Side-chain replacements in a minibinder against an InsJ-like helix-turn-helix protein

The target was the insertion element IS150 protein InsJ-like helix-turn-helix domain-containing protein from Pirellulaceae.

Target sequence: MPGKAAKIQVTERQFEILEEIVASRTAAVRLVQRAKVVLLAFAKHNNEEVGEIVGLNPQQASVWRKRWRDGWQRLISIECNEPRSVLKNEIETLLADKQRKGRASKFTPEQQVAIVAIACENPDEESDRPIAQFTVREIVDEAVKREIVPSISRTAVWSFLKSHRCSAASK

Starting binder sequence: SNAYDNALAKLSPEDQIRSAYIRWLIFRGDVKRTGPADELKALVRKYGSKFSNPSARRIMEKALADIDEMQQ

A model of the two together, with the target as the first chain:
């Protein structure tokens, strides 16, 4: 779409986190560059202006601008429901080169549904637990045990449960 | 003036200050580059009394304090 830069939003907390990344002496150079792109886009600069200031071509600036726009609703969900550290990690993941693994889910829809279905089962009756639900950690363990996935993080399981309107036992 | 200056002039006063603050943040490690700090101070002086948005006022005040601290 010639001449149009994606419009983006940034909350106060997201702004503070991006600010910390830009000011960091230890963050990866590319992460810092991408945080700069998002901040300048929030200040209403087009991709050419952003690229000139950050040292990226306009197409590169456009990529990161769009990635932020496309991921923003997930960031809001995390911001409303999780600690700041989880939001910071998700922002860093959204802007990382490993985004190809995080941006495109590395789990198929079939795998996601199978993992969520574990949350609807009752744990083994021989469990010492008085509740009838698996915890997030137990769902991780069952998903690997049942060979649904070779590995999965607790954060990924939690994300699937939220997106499918399911819950796990708190622990 | 360059493309950045022309683009800045088209923005609302609040967005001009936000842009200047972000540019200062980006270049703060370059002690020889005083332009971003000077621009931010000038914009705050020009528009500071016109903001009704408390968040924008707080960003301005924080930025000025940070600039003064770094220039000591």

All structures and binding effects described here were predicted by computation, and none was measured.

The first variant, L25R, was called a much worse binder in the prediction. L25, in the binder's first helix, had packed against target E19 and V22, whereas the arginine variant could not be placed reliably on the target. Although arginine might in principle pair with E19, the site appeared to need a compact nonpolar side chain. The starting design remained the current lead.

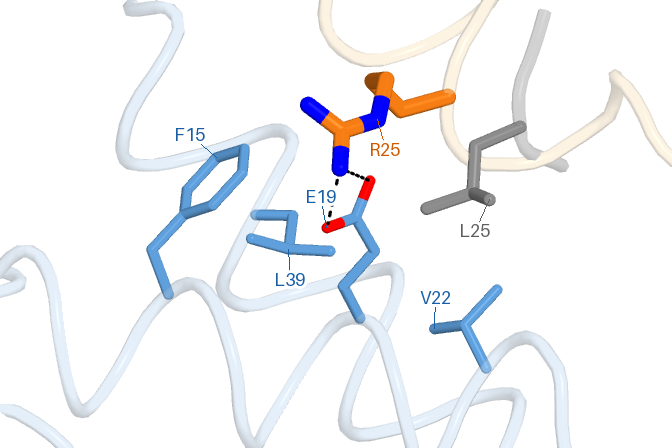
L25R near target F15, E19, V22 and L39, with the old side chain in gray, the new one in orange and target residues in blue. These views use one predicted model apiece and draw its polar contacts as dashes; the discussion ignores those that don't recur across predictions.

Against the target, S19N/Y21L made for a far weaker predicted binder. In the first helix, S19 had hydrogen-bonded to target H45 and rested against it, while Y21 had packed on target F15 and E19 and hydrogen-bonded to E19. No dependable binding geometry emerged. Asparagine is bulkier than serine and leucine lacks a hydroxyl, so either could have been responsible.

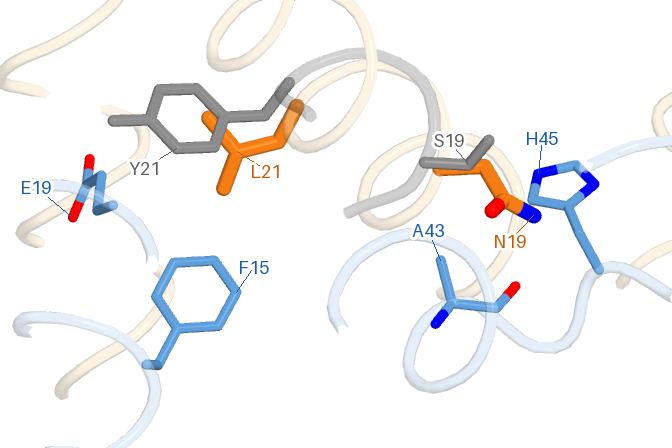
S19N/Y21L laid onto the earlier design's pose, with target F15, E19, A43 and H45.

Y21L alone was expected to bind more weakly than the current lead. Its placement was also uncertain, suggesting that leucine could not substitute for a ring lying against target F15 and a hydrogen bond to E19. The smaller penalty hinted that S19N had added harm to the pair. Neither variant was retained.

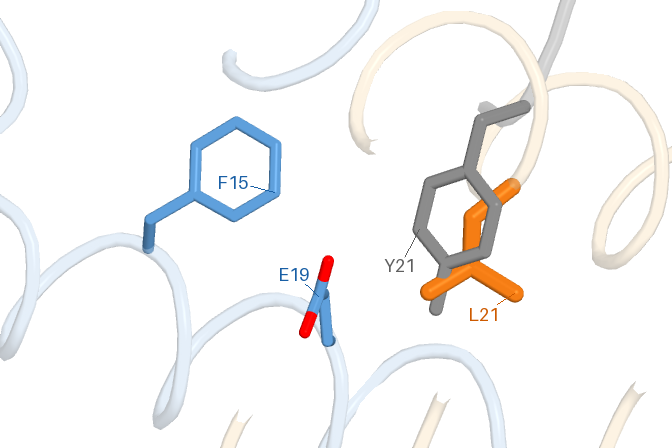
Y21L beside target F15 and E19.

For I22E/F27D, the predicted outcome was a large loss of affinity. Binder I22 had sat against target F15, L39 and L40, and binder F27 against target I53. The variant had no well-defined pose and was discarded. Carboxylates are costly to bury against such nonpolar surfaces, a likely explanation, although the two effects could not be separated.

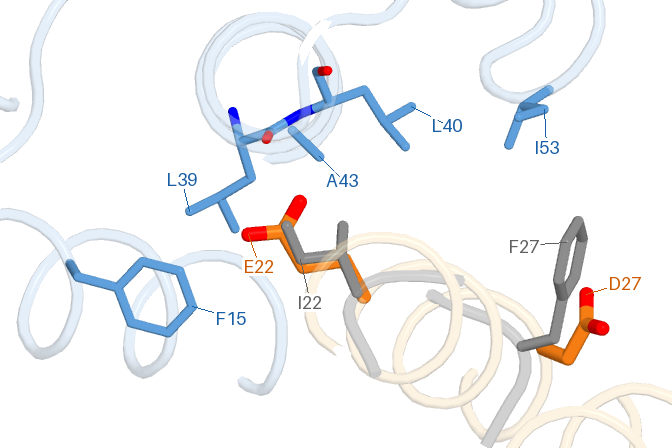
I22E/F27D laid onto the earlier design's pose, with target F15, L39, L40, A43 and I53.

The computed verdict on A7N/R18H was essentially unchanged binding. In the binder's N-terminal loop, position 7 exchanged packing against target E49 for a hydrogen bond to it. In the first helix, R18 had touched target F42 and A43, and histidine kept only F42. The changes may have been individually minor or may have offset each other. The current lead stayed in place.

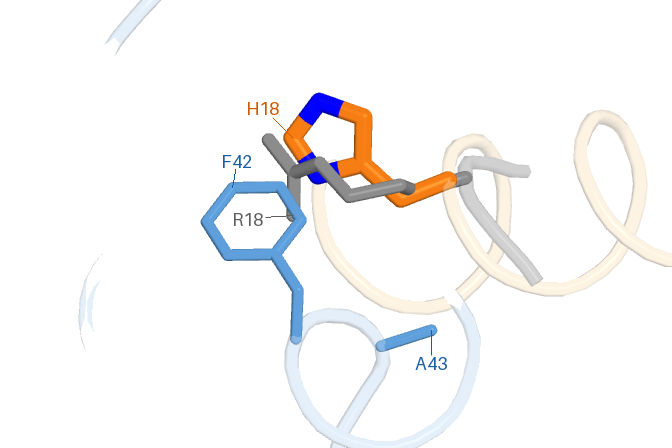
R18H beside target F42 and A43.

R28P lowered predicted binding and was not kept. R28 had only grazed target A23, and proline made no persistent contact. So marginal a contact seemed an insufficient explanation. More probably, proline, which lacks a backbone amide hydrogen, disturbed the first helix, where much of the binding surface lay.

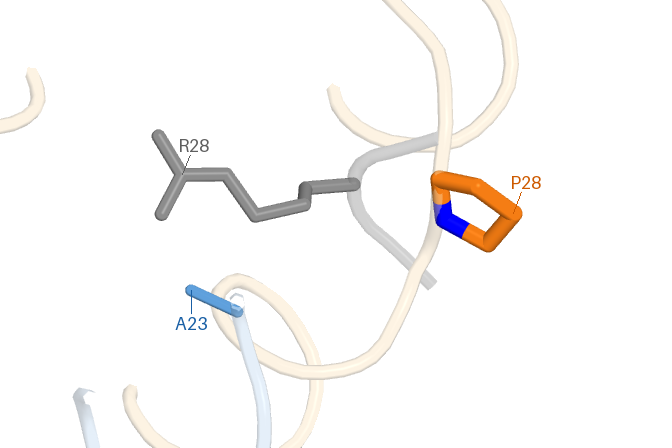
R28P beside target A23.

Y4D/E39Q was called a better binder in the prediction. Y4, in the N-terminal loop, had packed on target H45 and I53, and aspartate gave up both contacts. Binder position 39, in the second helix, had no lasting target contact before or after. Elsewhere, binder D15 gained packing against target K44, as did binder I26 against target I53. Removing the tyrosine may have let the first helix settle closer, but neither replacement was tested alone. This variant became the current lead.

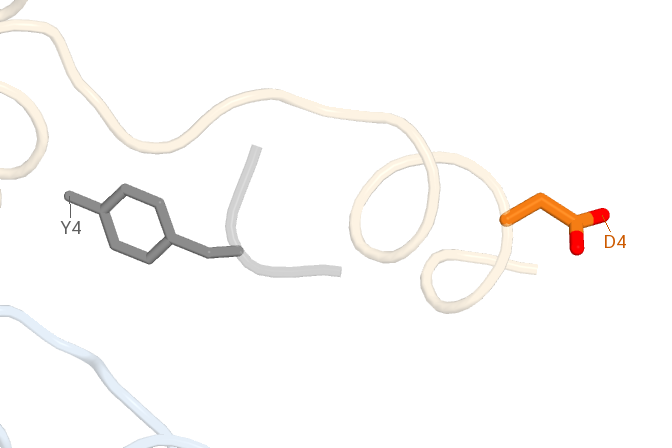
Y4D, with the old binder laid onto the new pose and no target residue close enough to be drawn.

D15E made for a weaker modelled binder against the target. D15, in the first helix, had packed against target K44 and formed a salt bridge with it, whereas glutamate scarcely reached K44. The hydrogen bond from binder S19 to target H45 also disappeared, along with the packing of binder R23 and I26 on target I53. With the charge conserved, the extra methylene presumably spoiled the fit. D15 was retained.

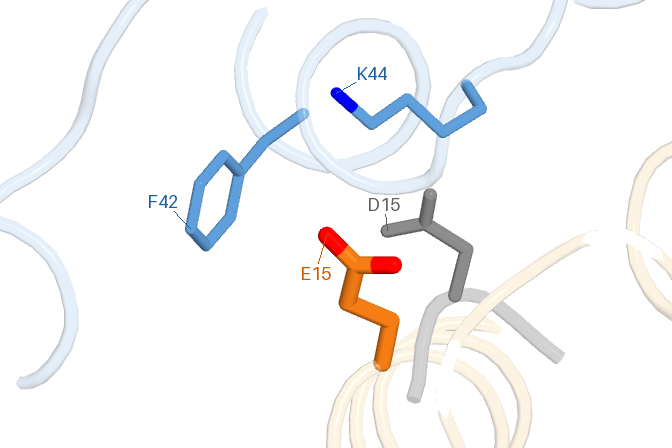
D15E near target F42 and K44.

L25R, repeated on the current lead, was expected to bind far more weakly. The leucine's packing on target E19 and V22 again gave way to an unresolved pose, so Y4D/E39Q had evidently not made arginine acceptable there.

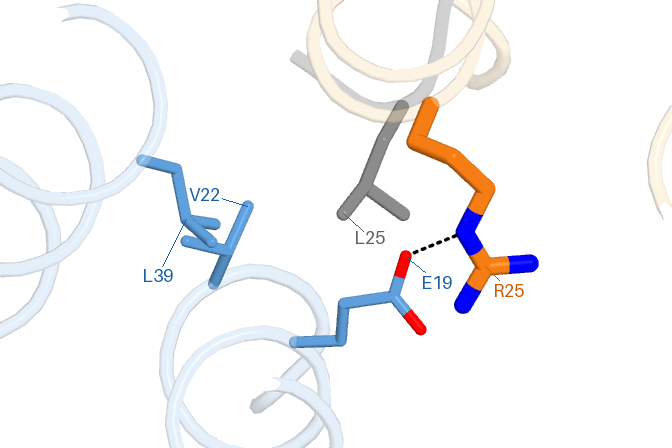
L25R near target E19, V22 and L39.

The prediction for R23L/L25R was a steep loss of affinity. R23, in the first helix, had leaned on target I53, and L25 on target E19 and V22. The variant could not be positioned with confidence. Because L25R alone had done the same, the result revealed little about R23L.

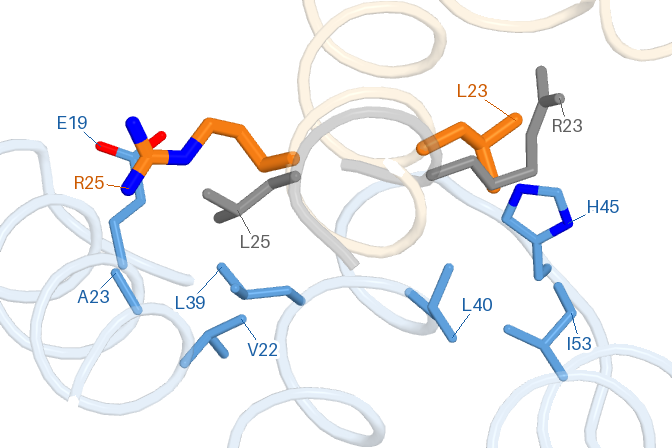
R23L/L25R with target E19, V22, A23, L39, L40, H45 and I53.

The computed verdict on K10L/L25R was greatly reduced binding. Binder K10, a loop residue, had made no stable target contact, and no credible complex was obtained. Loss of the L25 packing on target E19 and V22 probably sufficed to explain this.

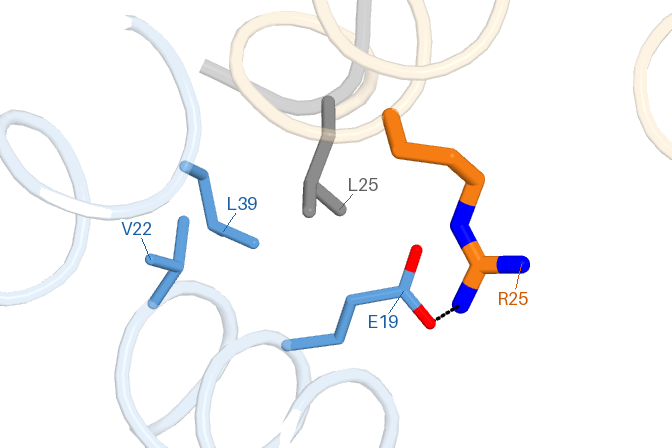
L25R, from K10L/L25R, near target E19, V22 and L39.

I26Y sharply lowered predicted binding. In the first helix, I26 had nestled among target K36, L40 and I53, and the tyrosine variant lacked a reliable pose. A long ring ending in a hydroxyl was probably too large for a space that fitted isoleucine.

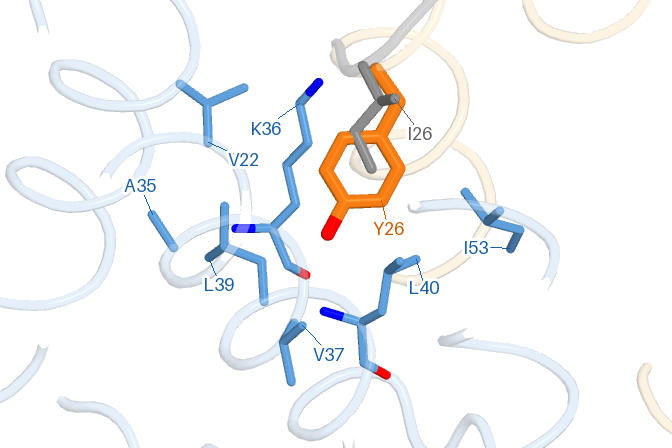
I26Y laid onto the earlier design's pose, with target V22, A35, K36, V37, L39, L40 and I53.

R18D was called a worse binder in the prediction. Of the arginine's contacts with target F42 and A43, aspartate kept only A43. Histidine had kept F42 in the roughly neutral A7N/R18H variant, which suggested that covering this ring mattered more, although the reversed charge may also have contributed.

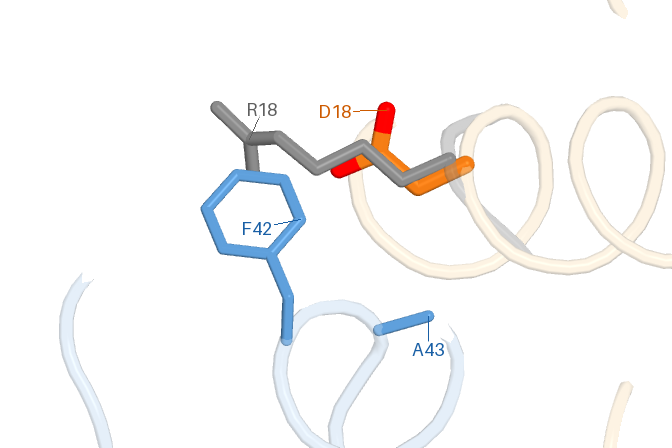
R18D beside target F42 and A43.

Against the target, L25R/G29A made for a much poorer predicted binder. G29, in the first helix, had held no consistent target contact, and the variant had no trustworthy pose. Alanine generally stabilizes helices relative to glycine, but any such benefit apparently could not offset losing L25 against target E19 and V22. The Y4D/E39Q design was still the current lead.

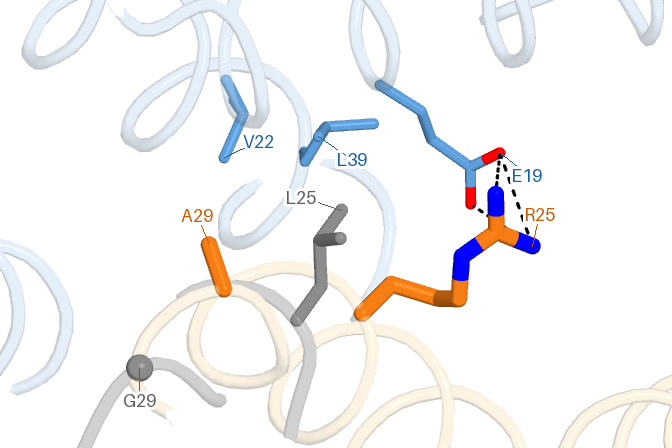
L25R/G29A near target E19, V22 and L39.

R23L alone was expected to bind far more tightly than the current lead. Whereas arginine had packed on target I53, leucine packed on target H45, and the binder shifted position. Binder L8 gained contact with H45, I22 reached target A43, and D30 formed a salt bridge with target K36. Binder I26 left target I53, and a salt bridge between binder R58 and target E12 was lost. A smaller, uncharged side chain against the histidine ring plausibly allowed a better overall seating, a benefit that L25R had apparently masked earlier. This variant became the current lead.

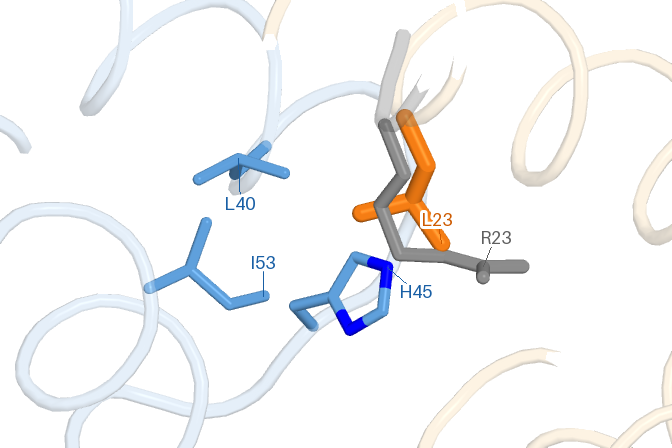
R23L near target L40, H45 and I53.

For K62L, the predicted outcome was a major loss of affinity. Neither residue at this position in the binder's third helix touched the target steadily, yet the pose moved. Binder I26 regained target I53, but the D30 salt bridge to target K36, the hydrogen bond from binder R33 to the backbone of target S24, and the packing of binder L43 on target E52 were all lost. The contacts did not explain how the replacement caused this shift, and it was not adopted.

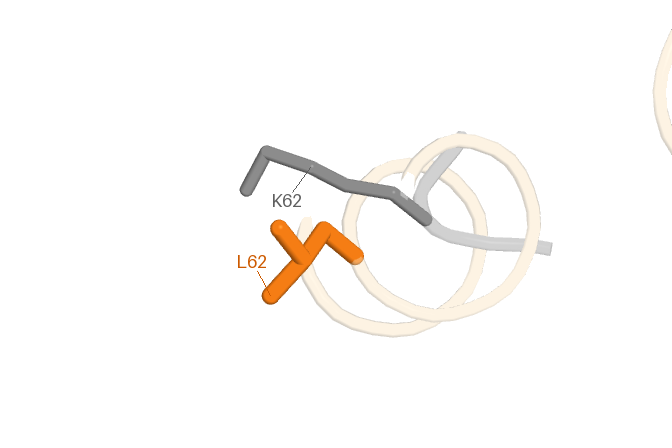
K62L, with the old binder laid onto the new pose and no target residue close enough to be drawn.

The best design overall was Y4D/R23L/E39Q, which had a confidently modelled interface and was predicted to bind far better than the start.

Final binder sequence: SNADDNALAKLSPEDQIRSAYILWLIFRGDVKRTGPADQLKALVRKYGSKFSNPSARRIMEKALADIDEMQQ

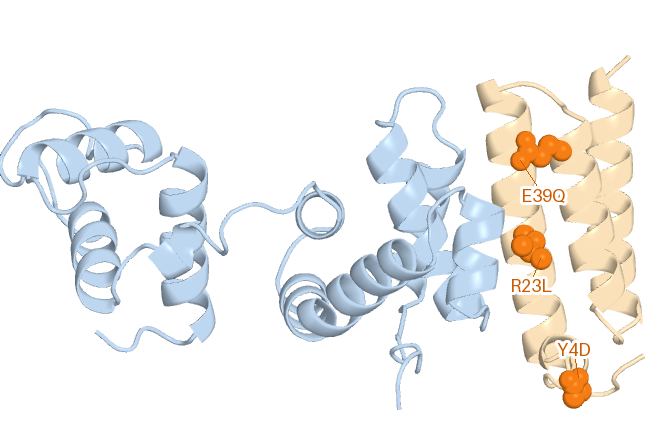
The final complex, with the target in pale blue, the binder in pale orange and side chains differing from the start as orange spheres.

Overall, the predictions favored a first helix presenting closely fitted nonpolar side chains: I22 against target F15, L39 and A43, L23 against H45, L25 against E19, I26 against K36 and L40, and F27 against I53. They also favored Y21 packing on target F15 and hydrogen-bonding to E19, a small hydrogen-bonding S19 at target H45, and a residue at position 18 able to cover target F42. In the final model, binder D30 paired with target K36, R33 bonded to the target backbone at V22 and S24, and K46 and Y47 engaged target E52, though none of these was varied. The predictions disfavored arginine at binder positions 23 and 25, acids at 18 or jointly at 22 and 27, leucine at 21, tyrosine at 26, proline at 28, lengthening D15 to glutamate, and leucine at 62 despite its lack of direct contact.